The target is a heme-binding protein from Gammaproteobacteria, or possibly one domain of it.

Target sequence: MAFKKINLVDLIQRARNESVNLLIQSQDPEIYLVEADVGGARYAVITDNGQRLMTRSLGAMKRALVGIEYGAATLRHQSSFDEMIGNPVAGSDLALEMPLKL

The site combines a strand surface, including Tyr32, Leu75, His77, Leu96 and Met98, with a helical patch around Phe81 and Met84 and an acidic edge at Asp28 and Glu30. An 81-residue minibinder lays two helices across it.

Starting binder: GPLPGETPAEYVRRLRRFRRRARRVARRELRHLRNLARELIEDQGNPPAEVGRQLGALMAYTRETTREYLRESREAIRAAQ

Modelled complex:
């Protein structure tokens, strides 16, 4: 099943009344995206134009999310070696995961 | 190896194209990881030792995988010439 989508403005409103955890995804070429877990359901966060909320730095993503209530926020980085050489999938447990304060 | 019907010259050109892309992508990834490490330590206050462990492992993997690919493709180019 494709991931559900939630508009950032709506997410901020829902976060006032529901448990929200955030996953910020860092990936090549230096883009940041965010997913929200709202009450156990996972959503891709989008803007009013229907596109994923995307920034070029972690700081810009923090600014885009300013004021959102959340329980936990995590950064995850994905490598782009698939573009280069058909990156070996096995053994790719070297993903970065870090807690964040937004 | 070469694709069916591919001449040695075409094969070498394809390998050289992929080698350029591999170098470009690797440099971009390493720069991204350095920038991210700085933000995590300086702006977020994450423990430098943990940031260093996780991003250092990713950087080492990126460097080693790229070096291996470039070594193997260089050998293939030499063999085709």
């Amino acid at each position: 099943m494709a991931f559900k989508k939630i508009n950032l403005v709506d997410l901020i409103q829902r976060a006032r009344n529901e448990s929200v955890n955030l996953l910020i995804q860092s990936q090549d070429p230096e883009i940041y995206l965010v997913e929200a877990d709202v009450g156990g359901a996972r959503y891709a966060v989008i803007t009013d134009n229907g596109q994923r909320l995307m920034t070029r730095s972690l700081g810009a993503m923090k600014r885009a999310l300013v004021g959102i209530e959340y329980g936990a926020a995590t950064l995850r980085h994905q490598s782009s070696f698939d573009e280069m050489i058909g990156n070996p999938v096995a053994g790719s447990d070297l993903a970065l995961e870090m807690p964040l304060k937004l | 190896g070469p694709l069916p019907g591919e001449t040695p010259a075409e094969y070498v050109r394809r390998l050289r194209r992929f080698r350029r892309r591999a170098r470009r992508v690797a440099r971009r990834e390493l720069r991204h990881l350095r920038n991210l490490a700085r933000e995590l330590i300086e702006d977020q206050g994450n423990p430098p030792a943990e940031v260093g462990r996780q991003l250092g492992a990713l950087m080492a993997y990126t460097r080693e995988t790229t070096r291996e690919y470039l070594r193997e493709s260089r050998e293939a180019i030499r063999a085709a010439q």

All structures and binding effects here are model predictions, not experimental findings. Each round makes one or more swaps in the parent, the best binder so far.

Round 1. Binder Val25, in the first helix, touches target Met84, while loop residue Asn46 meets target Met98 and hydrogen-bonds to the Pro99 backbone. Does Val25Leu + Asn46Phe make a worse binder than the parent?

Prediction: No, it binds about the same, and the parent stays. Leu25 reaches target Phe81 as well, and Phe46 rests against Met98 and Pro99. The added nonpolar contact may be offset by lost backbone hydrogen bonds.

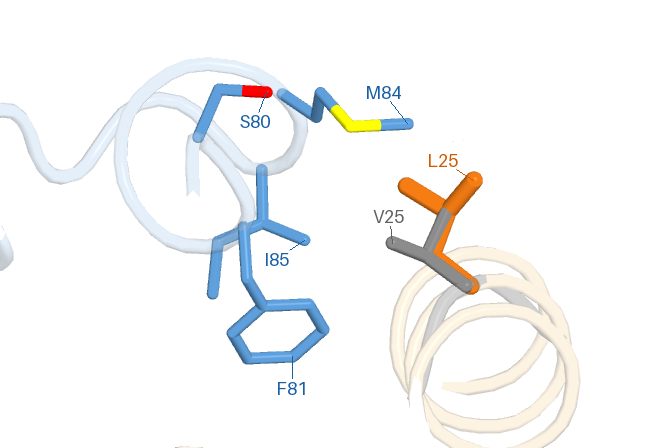
Val25Leu beside target Phe81 and Met84, with the old side chain gray, the new one orange and target residues blue. Here and below, any dashes link polar atoms that lie close in one sampled model; the text follows the consensus of the predictions, so the two can differ.

Round 2. Binder Arg28 forms a salt bridge with target Asp28. Binder His32 hydrogen-bonds to target Ser26 and Tyr32 and nestles among Gln27, Glu30 and His77. Does Arg28Val + His32Lys improve binding?

Prediction: No, binding declines sharply, and the pair is dropped. Val28 finds no steady partner, and Lys32 keeps the bond to target Ser26 but loses Tyr32. A flexible lysine may fill this polar niche less well than a ring, though either swap could be responsible.

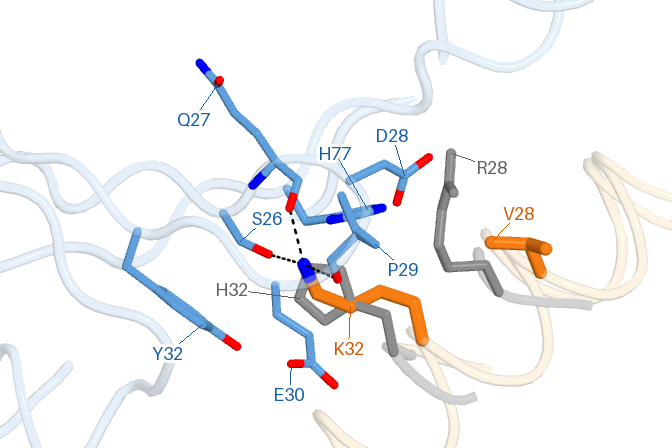
Arg28Val + His32Lys near target Ser26, Asp28, Tyr32 and His77.

Round 3. In the binder's first helix, Arg21 has no steady target contact and Leu33 leans on target His77. Should Arg21Ser + Leu33Asn go forward into affinity maturation?

Prediction: Optional; binding seems unaffected, so the parent stays. Ser21 remains unengaged, while Asn33 hydrogen-bonds to target His77, which can plausibly accept either a polar or a nonpolar neighbor. Binder Arg28 loses its salt bridge without an evident net cost.

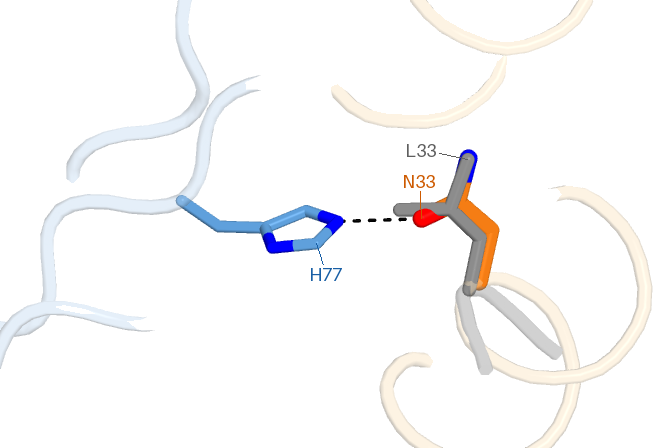
Leu33Asn beside target His77.

Round 4. Binder Ala22 makes no steady contact, and Thr62, in the second helix, only grazes target Phe81. Does Ala22Met + Thr62Leu leave binding unchanged?

Prediction: Yes, essentially unchanged, and neither swap is kept. Both new side chains reach target Phe81, and Met22 also meets Met84. Binder Tyr69 loses target Ile85, however, so contact may simply be redistributed.

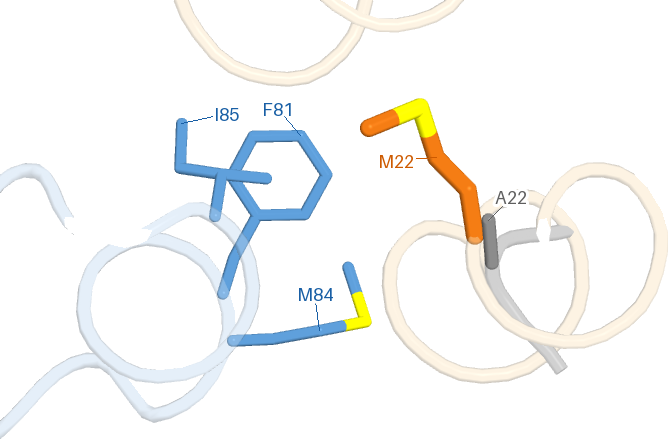
Ala22Met near target Phe81, Met84 and Ile85.

Round 5. Binder Leu36, in the first helix, sits against Tyr32 and Leu75 on the target's strands. Is the binder worse after Leu36Ala?

Prediction: Yes, it binds far worse, and Leu36 stays. The model can no longer place the binder reliably. Alanine probably leaves a hollow where leucine supplies a central hydrophobic contact.

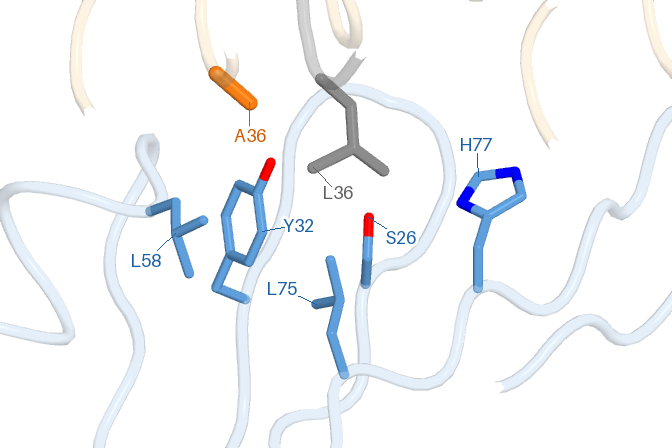
Leu36Ala facing target Tyr32, Leu58 and Leu75.

Round 6. The same binder leucine, resting on target Tyr32 and Leu75, now becomes an aromatic residue. Does Leu36Tyr improve binding over the parent?

Prediction: No, binding declines steeply, and the swap is discarded. Again no dependable binding arrangement emerges. With both a smaller and a larger residue faring badly, this spot appears to require a close fit to leucine's size and shape.

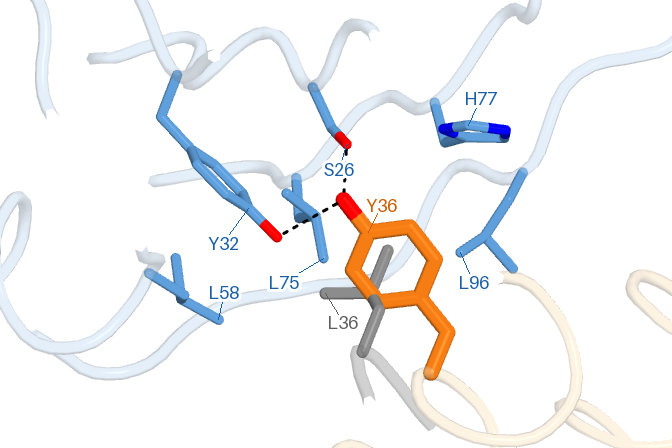
Leu36Tyr among target Tyr32, Leu75, His77 and Leu96.

Round 7. In the binder's second helix, Glu50 touches target Met98 and Leu55 touches target Leu96. Should Glu50Gln + Leu55Tyr be carried forward?

Prediction: No; the pair seems to undermine binding severely. The binder's placement becomes too uncertain to read contacts from. Tyrosine's added bulk is a likelier cause than the modest change from acid to amide, but this round cannot separate them.

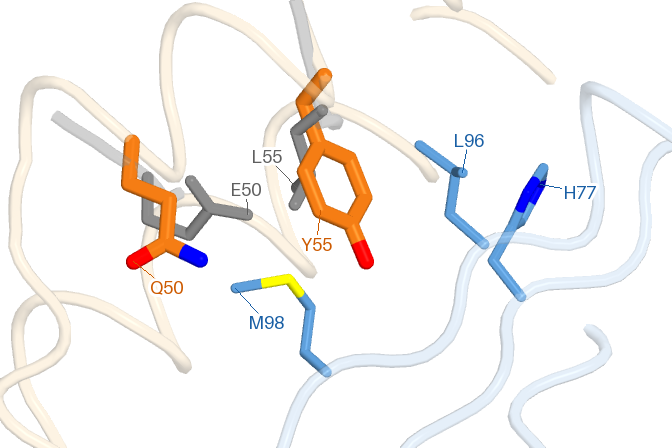
Glu50Gln + Leu55Tyr near target His77, Leu96 and Met98.

Round 8. Binder Glu29 hydrogen-bonds to target His77 but lies close to the like charge of target Asp28. Does Glu29Asn leave binding unchanged?

Prediction: No, binding goes down, and Glu29 stays. Asn29 touches target Asp28 without bonding to His77, and binder Arg28 loses its salt bridge. Glutamate's reach to the histidine may be worth more than relief from the repulsion.

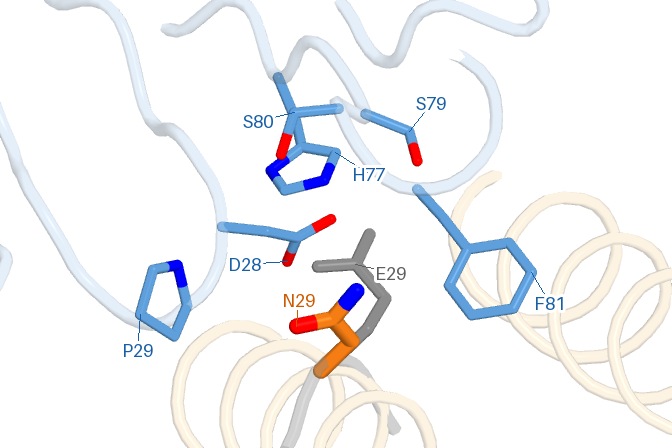
Glu29Asn near target Asp28, His77 and Ser79.

Round 9. Binder Tyr61, in the second helix, lies against target Phe81 and Leu94. Does Tyr61Phe give a worse binder than the parent?

Prediction: No, it binds better and becomes the new parent. Phe61 keeps target Leu94 and trades Phe81 for Ser79, while binder Leu58 gains contact with target His77. Removing the hydroxyl may let the ring settle into largely nonpolar surroundings without burying a polar group.

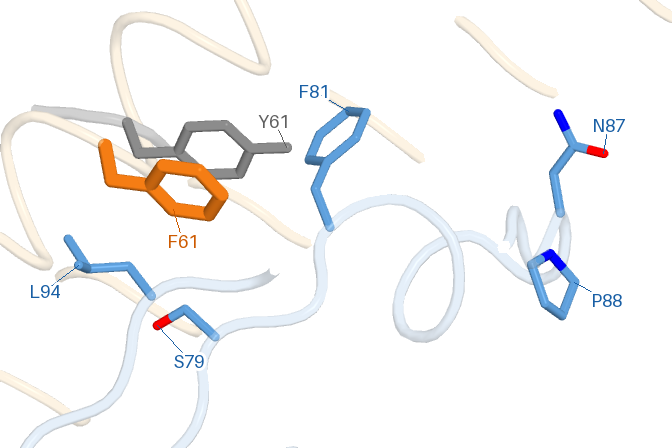
Tyr61Phe among target Ser79, Phe81, Pro88 and Leu94.

Round 10. In this parent, binder Glu29 hydrogen-bonds to target His77 and Ser79 and touches Met84, while binder Leu55 still meets target Leu96. Does Glu29His + Leu55Val improve binding?

Prediction: No, binding declines greatly, and the parent stays. His29 touches target Asp28 and Phe81 but gives up the hydrogen bonds, and binder Arg28 again loses its salt bridge. Val55 still reaches target Leu96. The resemblance to Glu29Asn points toward position 29, though the shorter valine may contribute.

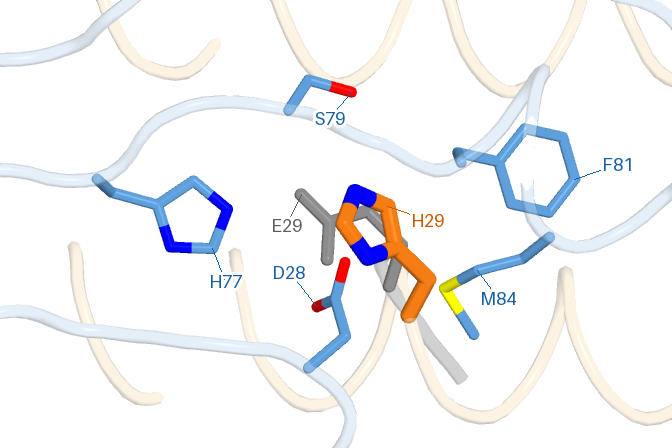
Glu29His near target Asp28, His77, Ser79 and Phe81.

Round 11. Binder Leu55, the neighbor of target Leu96, is now changed on its own. Should Leu55Tyr go into affinity maturation?

Prediction: No; it seems to undermine binding badly. The model again fails to settle on a trustworthy complex, probably because the ring is too large for the space. This swap alone could account for the result of round 7.

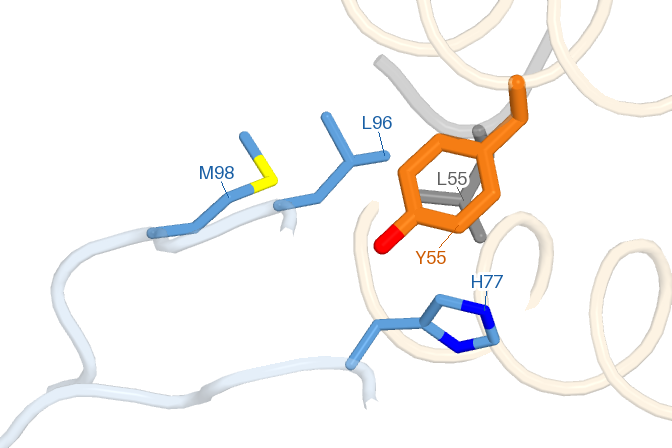
Leu55Tyr near target His77, Leu96 and Met98.

Round 12. Binder Asn46 and Glu50 both touch target Met98, and Asn46 also hydrogen-bonds to the backbone of target Pro99. Does Asn46Phe + Glu50Gln leave binding unchanged?

Prediction: No, binding goes up, and both swaps enter the parent. Phe46 covers target Met98 and Pro99, a nonpolar surface that should suit an aromatic ring, while Gln50 only brushes Met98. Binder Leu40 picks up target Met98, and binder Asp43 forms a salt bridge with target Lys62. Neither swap is tested alone, so the credit belongs to the pair.

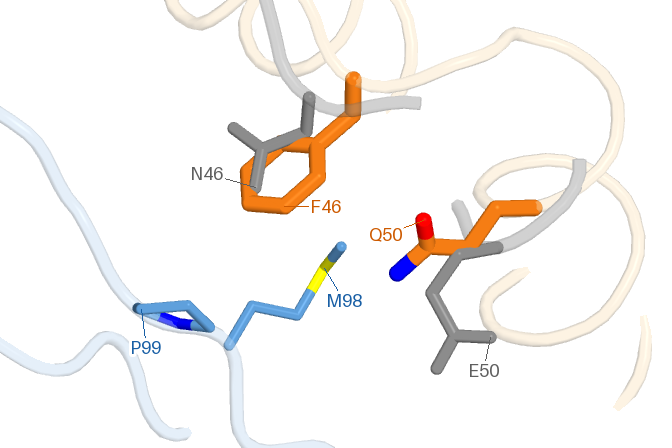
Asn46Phe + Glu50Gln beside target Met98 and Pro99.

Round 13. Binder Arg28 pairs with target Asp28 and touches Pro29, while binder Asp43 pairs with target Lys62. Is the binder worse after Arg28Val + Asp43Tyr?

Prediction: Yes, it binds worse, and both charged residues stay. Val28 hardly reaches target Asp28, and Tyr43 merely skims target Gly59 and Lys62. Trading salt bridges for glancing contacts is the likely cost, though each swap's share is unknown.

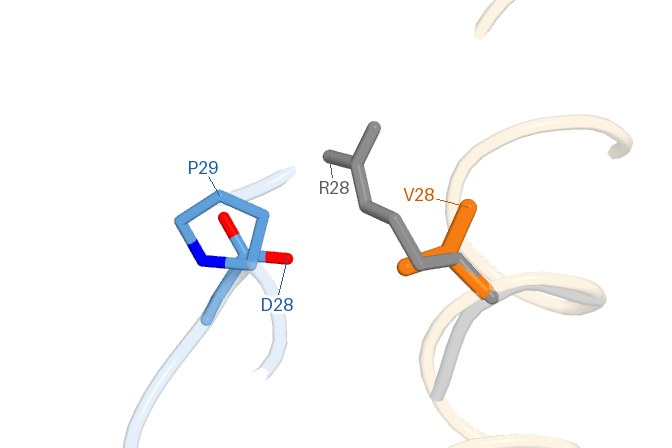
Arg28Val beside target Asp28 and Pro29.

Round 14. Binder Gln50 lightly touches target Met98, and binder Leu55 rests on target Leu96. Compared with the parent, does Gln50Lys + Leu55Ile improve binding?

Prediction: No, binding is on a par, and the parent stays. Lys50 lies along target Met98, while Ile55 has only slight contact with Leu96. Position 55 seems to tolerate an aliphatic side chain of leucine's size, at least in this pairing.

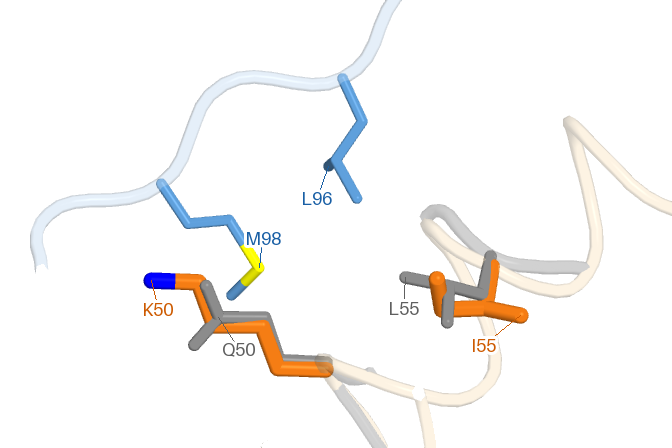
Gln50Lys + Leu55Ile near target Leu96 and Met98.

Round 15. Binder Gln50, on the fringe of target Met98, is next changed alone. Should Gln50Thr be carried forward?

Prediction: Optional; binding seems unaffected, and Gln50 stays. Thr50 makes the same faint contact, suggesting that this position asks little of its side chain.

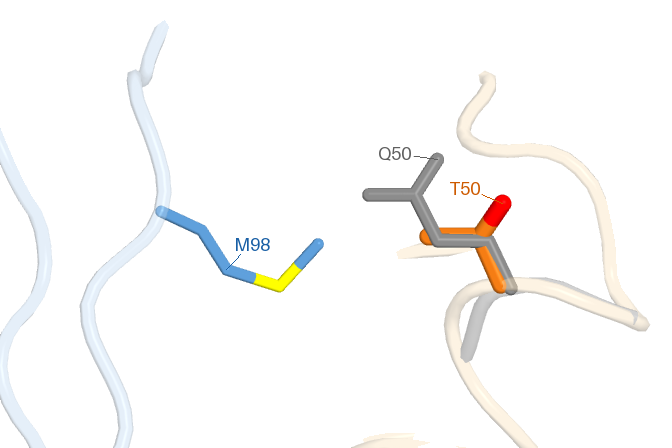
Gln50Thr beside target Met98.

Round 16. In the current parent, binder Ala22 touches Phe81 in the target's helical patch. Does Ala22Leu leave binding unchanged?

Prediction: No, binding goes down, and the swap is set aside. Leu22 reaches both target Phe81 and Met84, but binder Arg21 and Val25 lose target Ile85, including a hydrogen bond from Arg21 to its backbone. The larger residue may shift the helix without gaining enough in return.

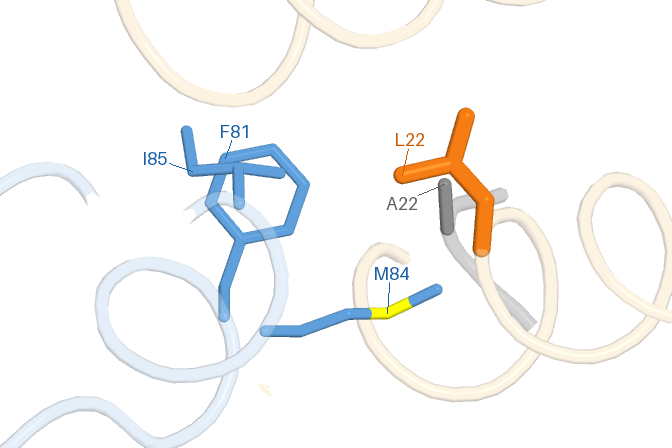
Ala22Leu near target Phe81, Met84 and Ile85.

Round 17. Binder Ala22 touches target Phe81, and Val25, a helical turn away, touches target Met84 and Ile85. Does Ala22Leu + Val25Leu make a worse binder than the parent?

Prediction: No, it binds better, and the pair joins the parent. Leu22 meets target Phe81 and Met84, and Leu25 spans Ser80, Phe81 and Met84. Binder Arg21 still loses target Ile85, but binder Glu29 is no longer close to target Asp28. Adding Val25Leu thus turns the previous loss into a gain, although it brings none alongside Asn46Phe in round 1. The leucines probably fit this patch as a unit.

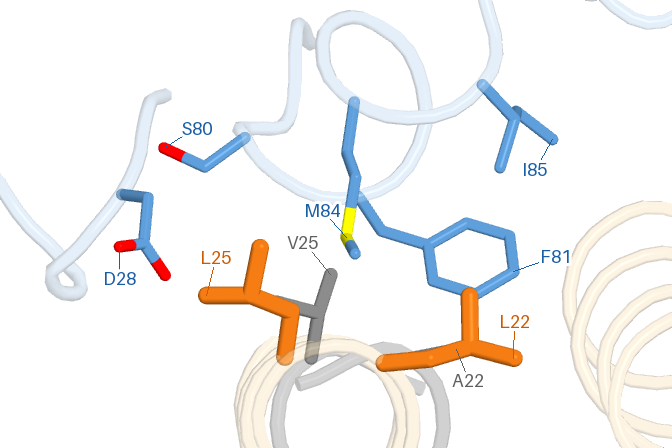
Ala22Leu + Val25Leu against target Ser80, Phe81, Met84 and Ile85.

Round 18. Binder Gln54, in the second helix, makes only passing contact with target Leu96 and Met98. Does Gln54His improve binding?

Prediction: No, binding is on a par, and Gln54 stays. His54 hydrogen-bonds to the backbone of target Leu94 and leans on Leu96. These new contacts do not explain why nothing is gained.

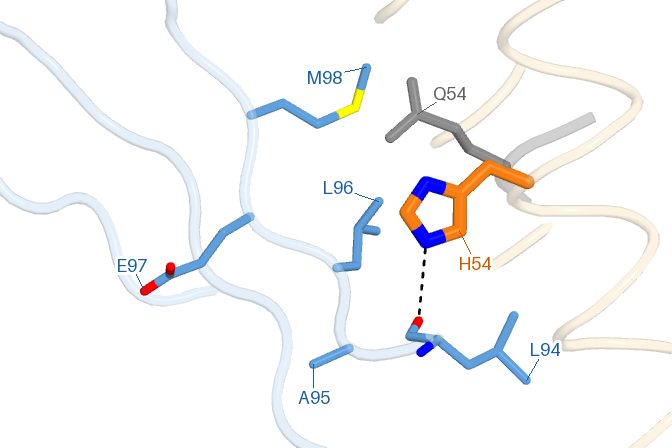
Gln54His near target Leu94, Leu96 and Met98.

The best design overall comes from round 17 and carries Ala22Leu + Val25Leu + Asn46Phe + Glu50Gln + Tyr61Phe. It is predicted to bind far better than the starting binder, with a confidently modelled interface.

Final binder: GPLPGETPAEYVRRLRRFRRRLRRLARRELRHLRNLARELIEDQGFPPAQVGRQLGALMAFTRETTREYLRESREAIRAAQ

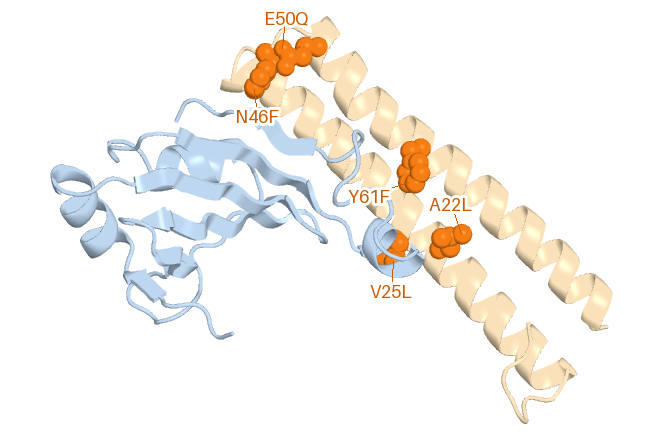
The final complex, with the target pale blue, the binder pale orange and side chains that differ from the start shown as orange spheres.

The predictions favor a closely fitted nonpolar core, with binder Leu36 against target Tyr32 and Leu75, and a leucine-sized aliphatic residue at position 55 against target Leu96. Around that core, they favor leucines together at binder positions 22 and 25 over target Phe81 and Met84, and phenylalanine at 61, which ends up among target Ile85, Pro88, Val89 and Leu94. Binder Phe46, introduced with Gln50, covers target Met98 and Pro99, while positions 50 and 54 appear tolerant.

On the polar side, the predictions favor keeping binder Glu29 bonded to target His77. They also support keeping binder His32 by target Ser26 and Tyr32, and binder Arg28 and Asp43 opposite target Asp28 and Lys62, although these residues are only ever changed in pairs. They disfavor alanine or tyrosine at 36, tyrosine at 55, replacements at 29 that lose the histidine bond, and leucine at 22 without its partner at 25.